The target was a BrnT family toxin from Bacillaceae.

Target sequence: MFDWDRGNIEHIFQHDISPQEAEEAFYDPDRSIHHAHSGNRKIIGMTEDGRLLAIIYTKREKKIRPITGWDATETERKSYNRKRRQ

Starting nanobody, numbered sequentially along the chain: QVQLQESGGGSVQAGGSLRLSCVASGSNFRNLVIDWYRQAPGKQRELVAGITTDDETGYGDFVKGRFTISRDNAKNTVYLQMDSLKPEDTAVYYCAAEDEKGRNPALDYWGHGTQVTVSS

Predicted structure:
Amino acid sequence: MFDWDRGNIEHIFQHDISPQEAEEAFYDPDRSIHHAHSGNRKIIGMTEDGRLLAIIYTKREKKIRPITGWDATETERKSYNRKRRQ
Amino acid sequence: QVQLQESGGGSVQAGGSLRLSCVASGSNFRNLVIDWYRQAPGKQRELVAGITTDDETGYGDFVKGRFTISRDNAKNTVYLQMDSLKPEDTAVYYCAAEDEKGRNPALDYWGHGTQVTVSS
Repeated sequence: MFDWDRGNIEHIFQHDISPQEAEEAFYDPDRSIHHAHSGNRKIIGMTEDGRLLAIIYTKREKKIRPITGWDATETERKSYNRKRRQ
Repeated sequence: QVQLQESGGGSVQAGGSLRLSCVASGSNFRNLVIDWYRQAPGKQRELVAGITTDDETGYGDFVKGRFTISRDNAKNTVYLQMDSLKPEDTAVYYCAAEDEKGRNPALDYWGHGTQVTVSS
């Protein structure tokens, strides 16, 4: 399902995001998918504890490879809340 | 279960144009994020273009403004307009989809591909 190695685990922890929190964001039924640079994707998704994350990822052989992430910006949060109301 | 059907491939001379279509069925089309990929013999599959559920678009660097992706939700179809075609665009072009509302976020759906051949 998810492709974790030491490199991307360390990168995600640098933003105070655990691999578990990153995975929870992908399972948010209200997640949205966006483009990122270099052919990567970005989700905006909420953790089980209500933390809204942006996660940059790629897909490889039916696995999700998270690359980096951050707490959603104000713009990303507004976009997420607007889409949920629809 | 999403099913994807590509069409519109064929042979053209360099400088020509083609329009590819990807018709989706078996799911709510409005929830699909849809990409076009291509694969030439002996090369790895590469992203050509993608369109999100909010009509946000993205392109591979090699496209350089020559291709345009669009979607028509009434027809359950995504289009790839390819202009100024070059011999290096010769490949099988695949449509792929991800269901933004799908329970399995790793699940992708793929079409069978359509051949594009560009001759000098």

All structures and binding outcomes described here were computed, and none was tested by experiment.

## Candidate 1: E56R

The CDR2 substitution E56R left expected binding essentially unchanged. The glutamate had rested against target H34 and H35 and made backbone hydrogen bonds with the latter, whereas the arginine found no stable partner. The salt bridge from binder D54 to target K83 also disappeared. These contacts seemed dispensable, or were offset by gains elsewhere, and the starting design remained the parent sequence.

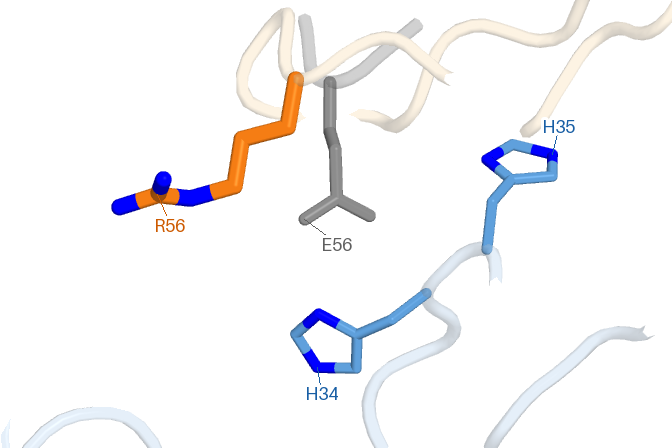
E56R beside target H34 and H35, with the old side chain in gray, the new one in orange and target residues in blue. Each close-up shows one of several predicted models, with close polar atoms joined by dashes; only those that persist from model to model count as bonds in the text.

## Candidate 2: I51L

With I51L in CDR2, the nanobody was expected to bind about as well as before. Both isomers only grazed target H35, so moving the side-chain branch probably mattered little to the interface. The substitution was not kept.

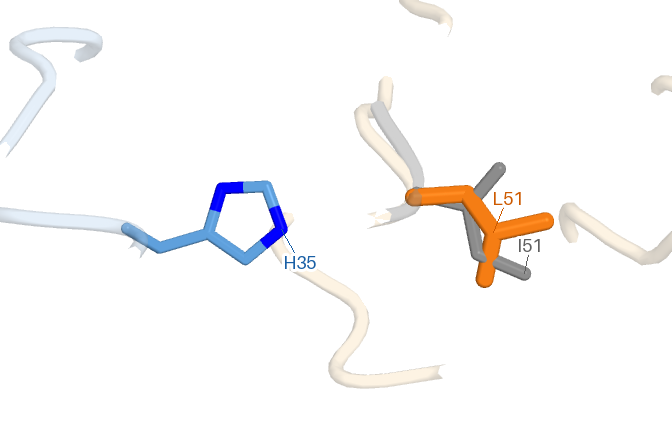
I51L beside target H35.

## Candidate 3: I34V and G58H

Combining I34V in CDR1 with G58H in CDR2 gave an expected stronger binder, which became the parent sequence. Position 34 made no lasting target contact with either side chain. At position 58, histidine packed against target H35, which glycine had scarcely reached. Binder D35 also gained a hydrogen bond to that histidine, while G50 and T52 lost their contacts with it, and binder D108 formed a salt bridge with target R41. The added ring was a plausible source of the gain, although neither substitution was tested alone.

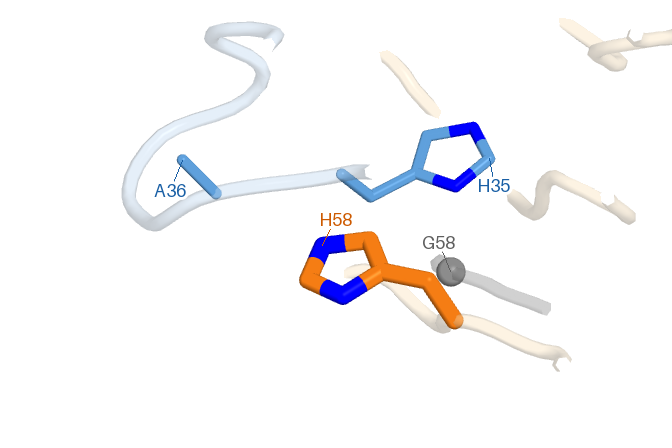
G58H with target H35 and A36.

## Candidate 4: E100Q

E100Q in CDR3 was expected to weaken binding and was discarded. Glutamine preserved the packing against target S32 and I33 and the hydrogen bond to the I33 backbone. Being neutral, however, it could not form the salt bridge with target K83, which also lost its hydrogen bond to binder T53. The charge therefore appeared to matter even when the shape was conserved.

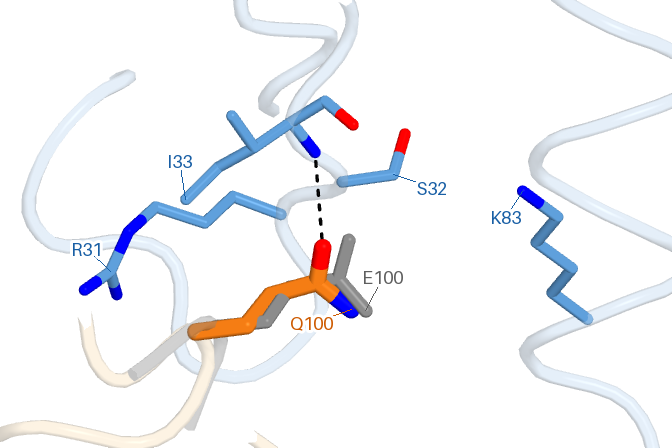
E100Q with target R31, S32, I33 and K83.

## Candidate 5: G102I

A weaker binder was also expected from G102I in CDR3, so glycine stayed. The backbone hydrogen bond to target R31 survived, but the isoleucine added no contact, and binder D54 lost its salt bridge to target K83. Since that loss had been tolerated in candidate 1, the cost may instead have come from a branched residue restricting the loop.

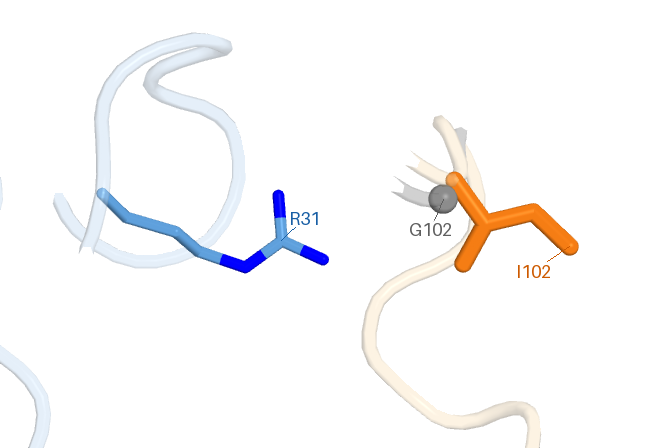
G102I beside target R31.

## Candidate 6: R103S

R103S made no appreciable difference to expected binding and was not retained. Arginine and serine alike only brushed target Y27, suggesting that this CDR3 position needed neither length nor positive charge.

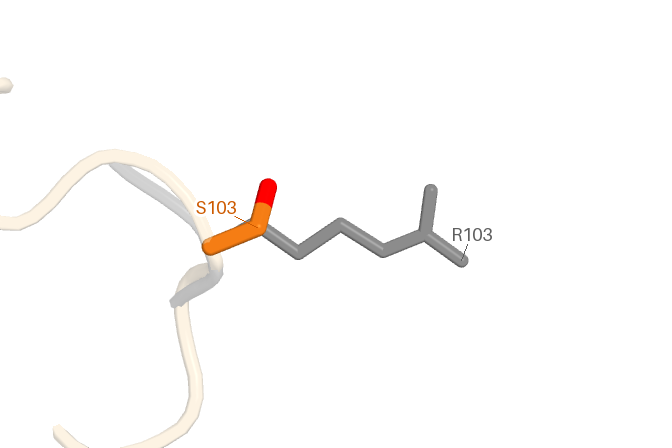
R103S, with no target residue near enough to be drawn.

## Candidate 7: A106F

The candidate carrying A106F in CDR3 was expected to be neither stronger nor weaker as a binder. Alanine had touched target I64, and phenylalanine extended that packing to M1, F2 and K62. Meanwhile, binder K101 lost its hydrogen bond to the backbone of target P29. The site evidently had room for a ring, but the wider contact brought no net benefit, and the parent sequence stood.

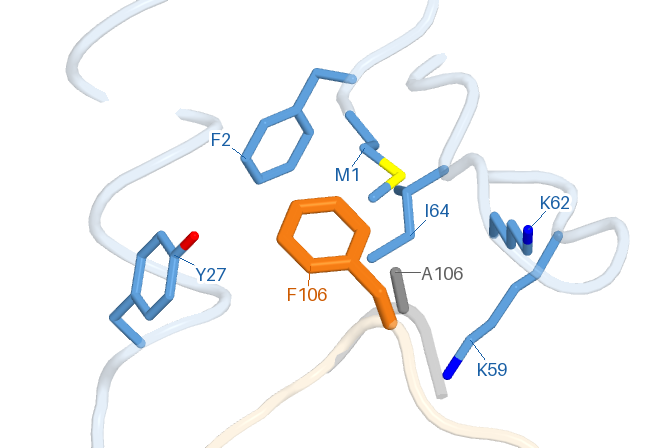
A106F among target M1, F2, Y27, K59, K62 and I64.

## Candidate 8: D35S and E100Q

Together, D35S in CDR1 and E100Q left expected binding level with the parent sequence, and the pair was not adopted. Binder Q100 again lacked the salt bridge to target K83. Binder S35 hydrogen-bonded to target R41 in place of the aspartate's salt bridge, while binder Y37 gained a bond to R41 and binder H58 reached target A36. Because E100Q alone had been unfavorable, the serine appeared to compensate for it.

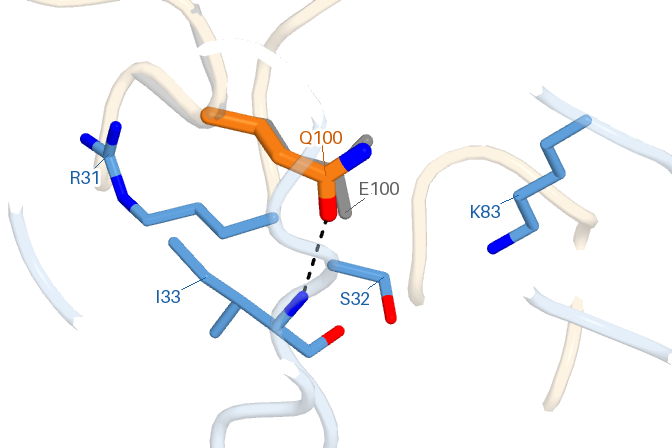
E100Q in the double substitution, with target R31, S32, I33 and K83.

## Candidate 9: E100D

E100D was expected to produce a much weaker binder and was rejected. Aspartate kept the salt bridge to target K83 and still touched I33, but it lost the packing on target S32 and the hydrogen bond to the I33 backbone. Binder D54, K101 and D108 lost polar contacts too. Charge alone seemed insufficient, probably because a side chain shorter by one methylene could not serve both the lysine and the strand.

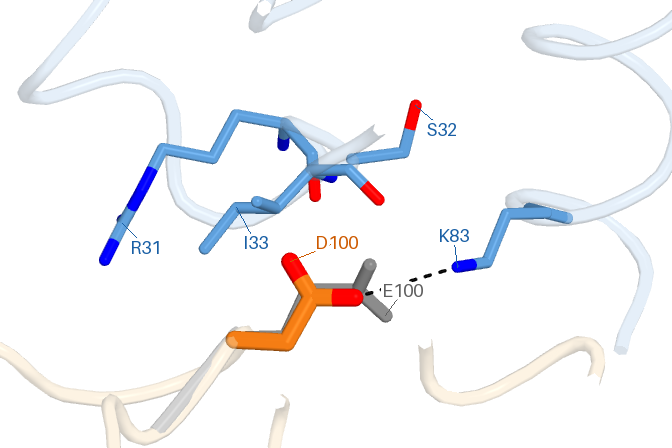
E100D with target R31, S32, I33 and K83.

## Candidate 10: L107S

Expected binding held steady with L107S in CDR3, which was not carried forward. Leucine had lain at the fringe of target K59, whereas serine made a backbone hydrogen bond to it. Binder E98 gained packing against the same lysine and binder D108 lost its salt bridge there, an exchange that may have roughly balanced.

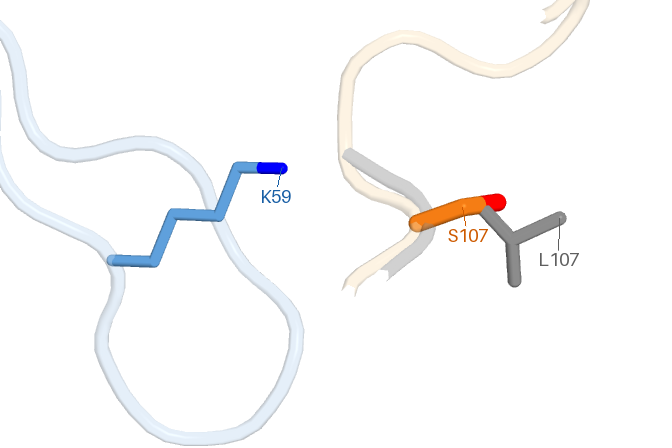
L107S beside target K59.

## Candidate 11: D54T and D99T

Pairing D54T in CDR2 with D99T in CDR3 yielded an expected weaker binder, and both aspartates were retained. Binder T54 could not replace the salt bridge to target K83, and T99 lost the backbone hydrogen bond to target R31. Contacts shifted along CDR3, where G102 and N104 gained backbone bonds but P105 let go of target F26 and K59. The penalty could not be assigned to either substitution alone.

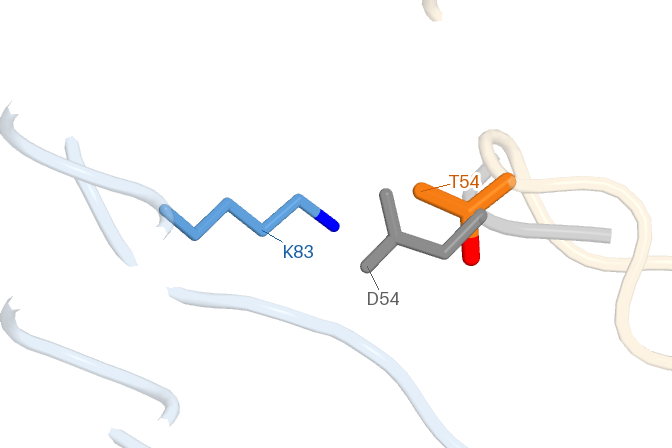
D54T beside target K83.

## Candidate 12: D35S

On its own, D35S was expected to make a stronger binder, and it entered the parent sequence. Serine kept the hydrogen bond to target H35 while giving up the salt bridge to target R41. As in candidate 8, the binder's framework residue Y37 bonded to R41, and binder H58 packed against target A36 and bonded to its backbone. The smaller side chain may have let these neighbors settle against the strand, outweighing the lost charge pair.

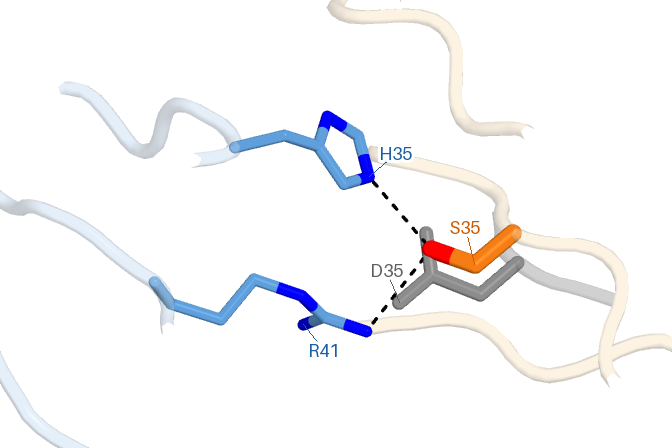
D35S with target H35 and R41.

## Candidate 13: H58G and G102S

A far weaker binder was expected when H58G accompanied G102S, and neither was kept. Returning to glycine at position 58 removed the packing against target H35 and A36 and the bond to the A36 backbone. Binder S102 preserved the backbone bond to target R31, although binder K101 lost its bond to target P29. Both the missing ring and a less flexible CDR3 could have contributed.

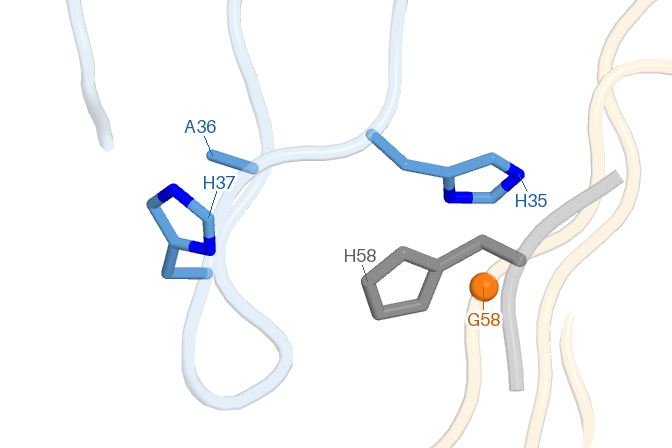
H58G with target H35, A36 and H37.

## Candidate 14: K101I

K101I in CDR3 lowered the expected binding strength and was set aside. Lysine had donated a hydrogen bond to the backbone of target P29 and paired with target D30, while isoleucine made no persistent contact. This acidic target loop appeared to suit a long, positively charged partner.

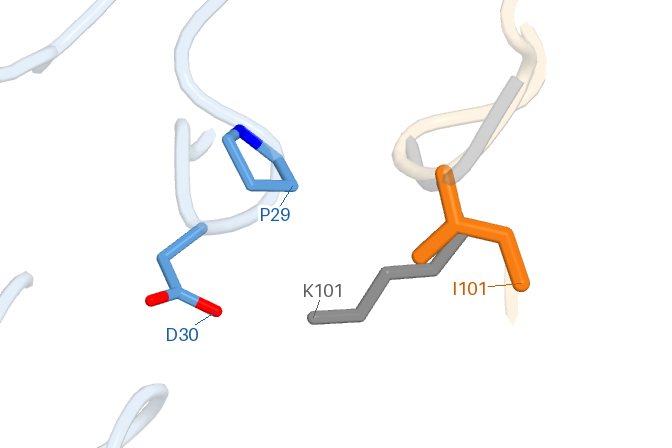
K101I with target P29 and D30.

## Candidate 15: V33T and L107G

The combination of V33T in CDR1 and L107G was expected to bind much more weakly and was dropped. The contacts did not explain this: threonine still lay against target I33, and glycine gained a backbone hydrogen bond to target K59. A hydroxyl beside a hydrophobic side chain could have been costly, as could extra loop flexibility, but the two effects were not separated.

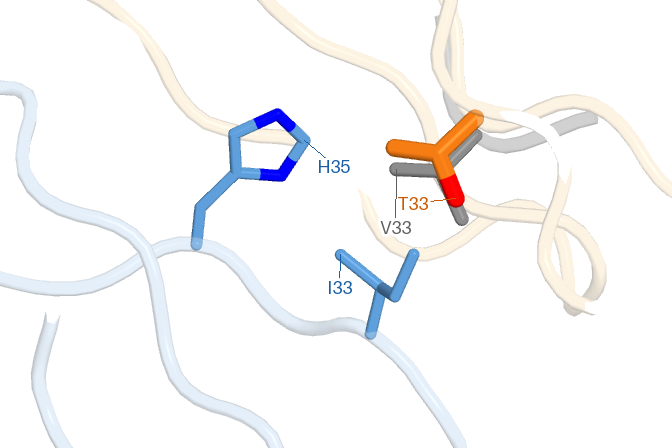
V33T with target I33 and H35.

## Candidate 16: E100T

E100T caused a large fall in expected binding strength, so glutamate remained. Threonine held only the packing against target I33, losing the bond to its backbone, the contact with S32 and the salt bridge to K83. Taken with the glutamine and aspartate variants, this suggested that the position required both reach and negative charge.

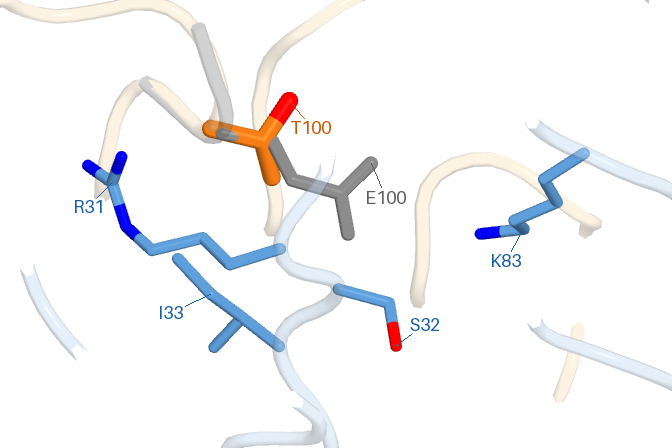
E100T with target R31, S32, I33 and K83.

## Candidate 17: A106G

With A106G, the nanobody was expected to be a stronger binder, and it became the parent sequence. Glycine kept the backbone hydrogen bond to target K59 but no longer touched target I64. Binder P105 lost its contacts with both, and binder E98 its salt bridge to K59, so the contacts offered no explanation for the gain. Simple crowding was unlikely, since phenylalanine had been tolerated. Glycine may instead have allowed a more favorable backbone conformation.

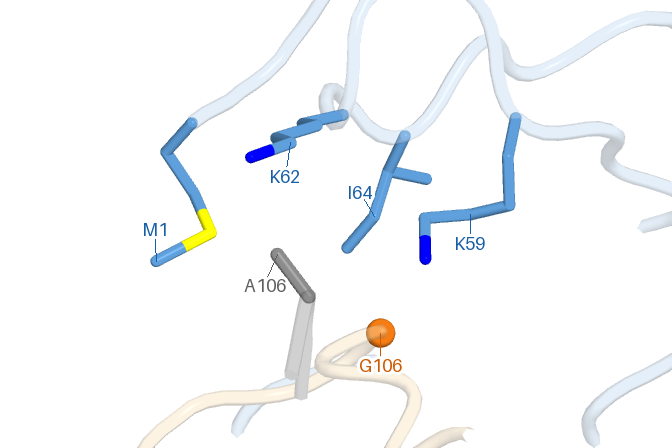
A106G among target M1, K59, K62 and I64.

## Candidate 18: L107H

L107H was expected to bind much like the parent sequence and was not adopted. Histidine, like leucine, only skirted target K59. As with serine earlier, the side chain at this position seemed to contribute little.

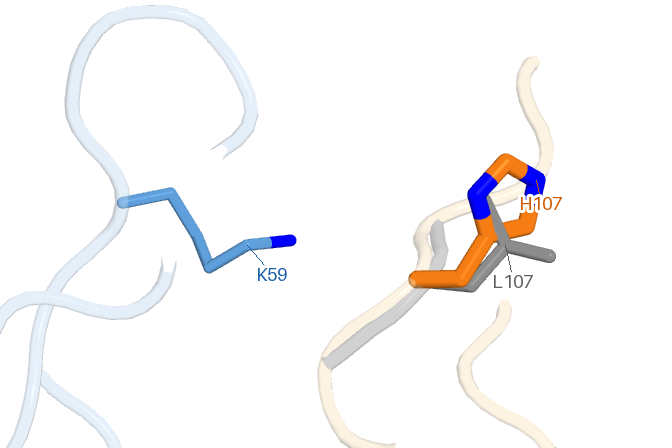
L107H beside target K59.

## The final design and the target's preferences

The best design was candidate 17, which carried I34V, D35S, G58H and A106G. It was expected to be a much stronger binder than the starting nanobody, and its interface was predicted with confidence.

Final sequence: QVQLQESGGGSVQAGGSLRLSCVASGSNFRNLVVSWYRQAPGKQRELVAGITTDDETHYGDFVKGRFTISRDNAKNTVYLQMDSLKPEDTAVYYCAAEDEKGRNPGLDYWGHGTQVTVSS

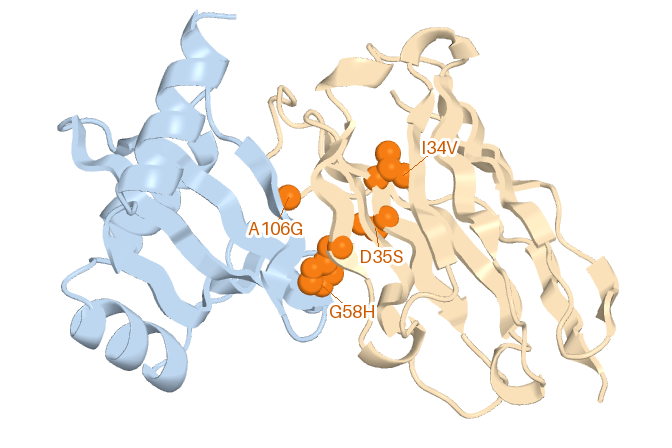
The final complex, with the target in pale blue, the binder in pale orange and side chains that differ from the start as orange spheres.

The predictions favored a binder that followed the target from P29 to A36 and met the charges on either side. The clearest preference was for glutamate at binder position 100, long enough to bond to the backbone of target I33 and charged to pair with target K83. Lysine at 101 complemented target P29 and D30. Farther along the strand, the favored arrangement was a small, neutral serine at binder position 35 with histidine at 58 against target H35 and A36, leaving target R41 to binder Y37, E98 and D108. Hydrophobic V33 and acidic D54 in the binder also appeared worth preserving, although the evidence for them, as for H58, came from paired substitutions.

Within CDR3, the predictions favored glycine at 102 and 106, where the backbone made the hydrogen bonds, on either side of the P105 contact with target F26 and Y27. They disfavored shortening or neutralizing E100 and placing isoleucine at 101 or 102. The single substitutions tried at binder positions 51, 56, 103 and 107 made little difference, and added aromatic bulk at 106 widened the contact without strengthening predicted binding.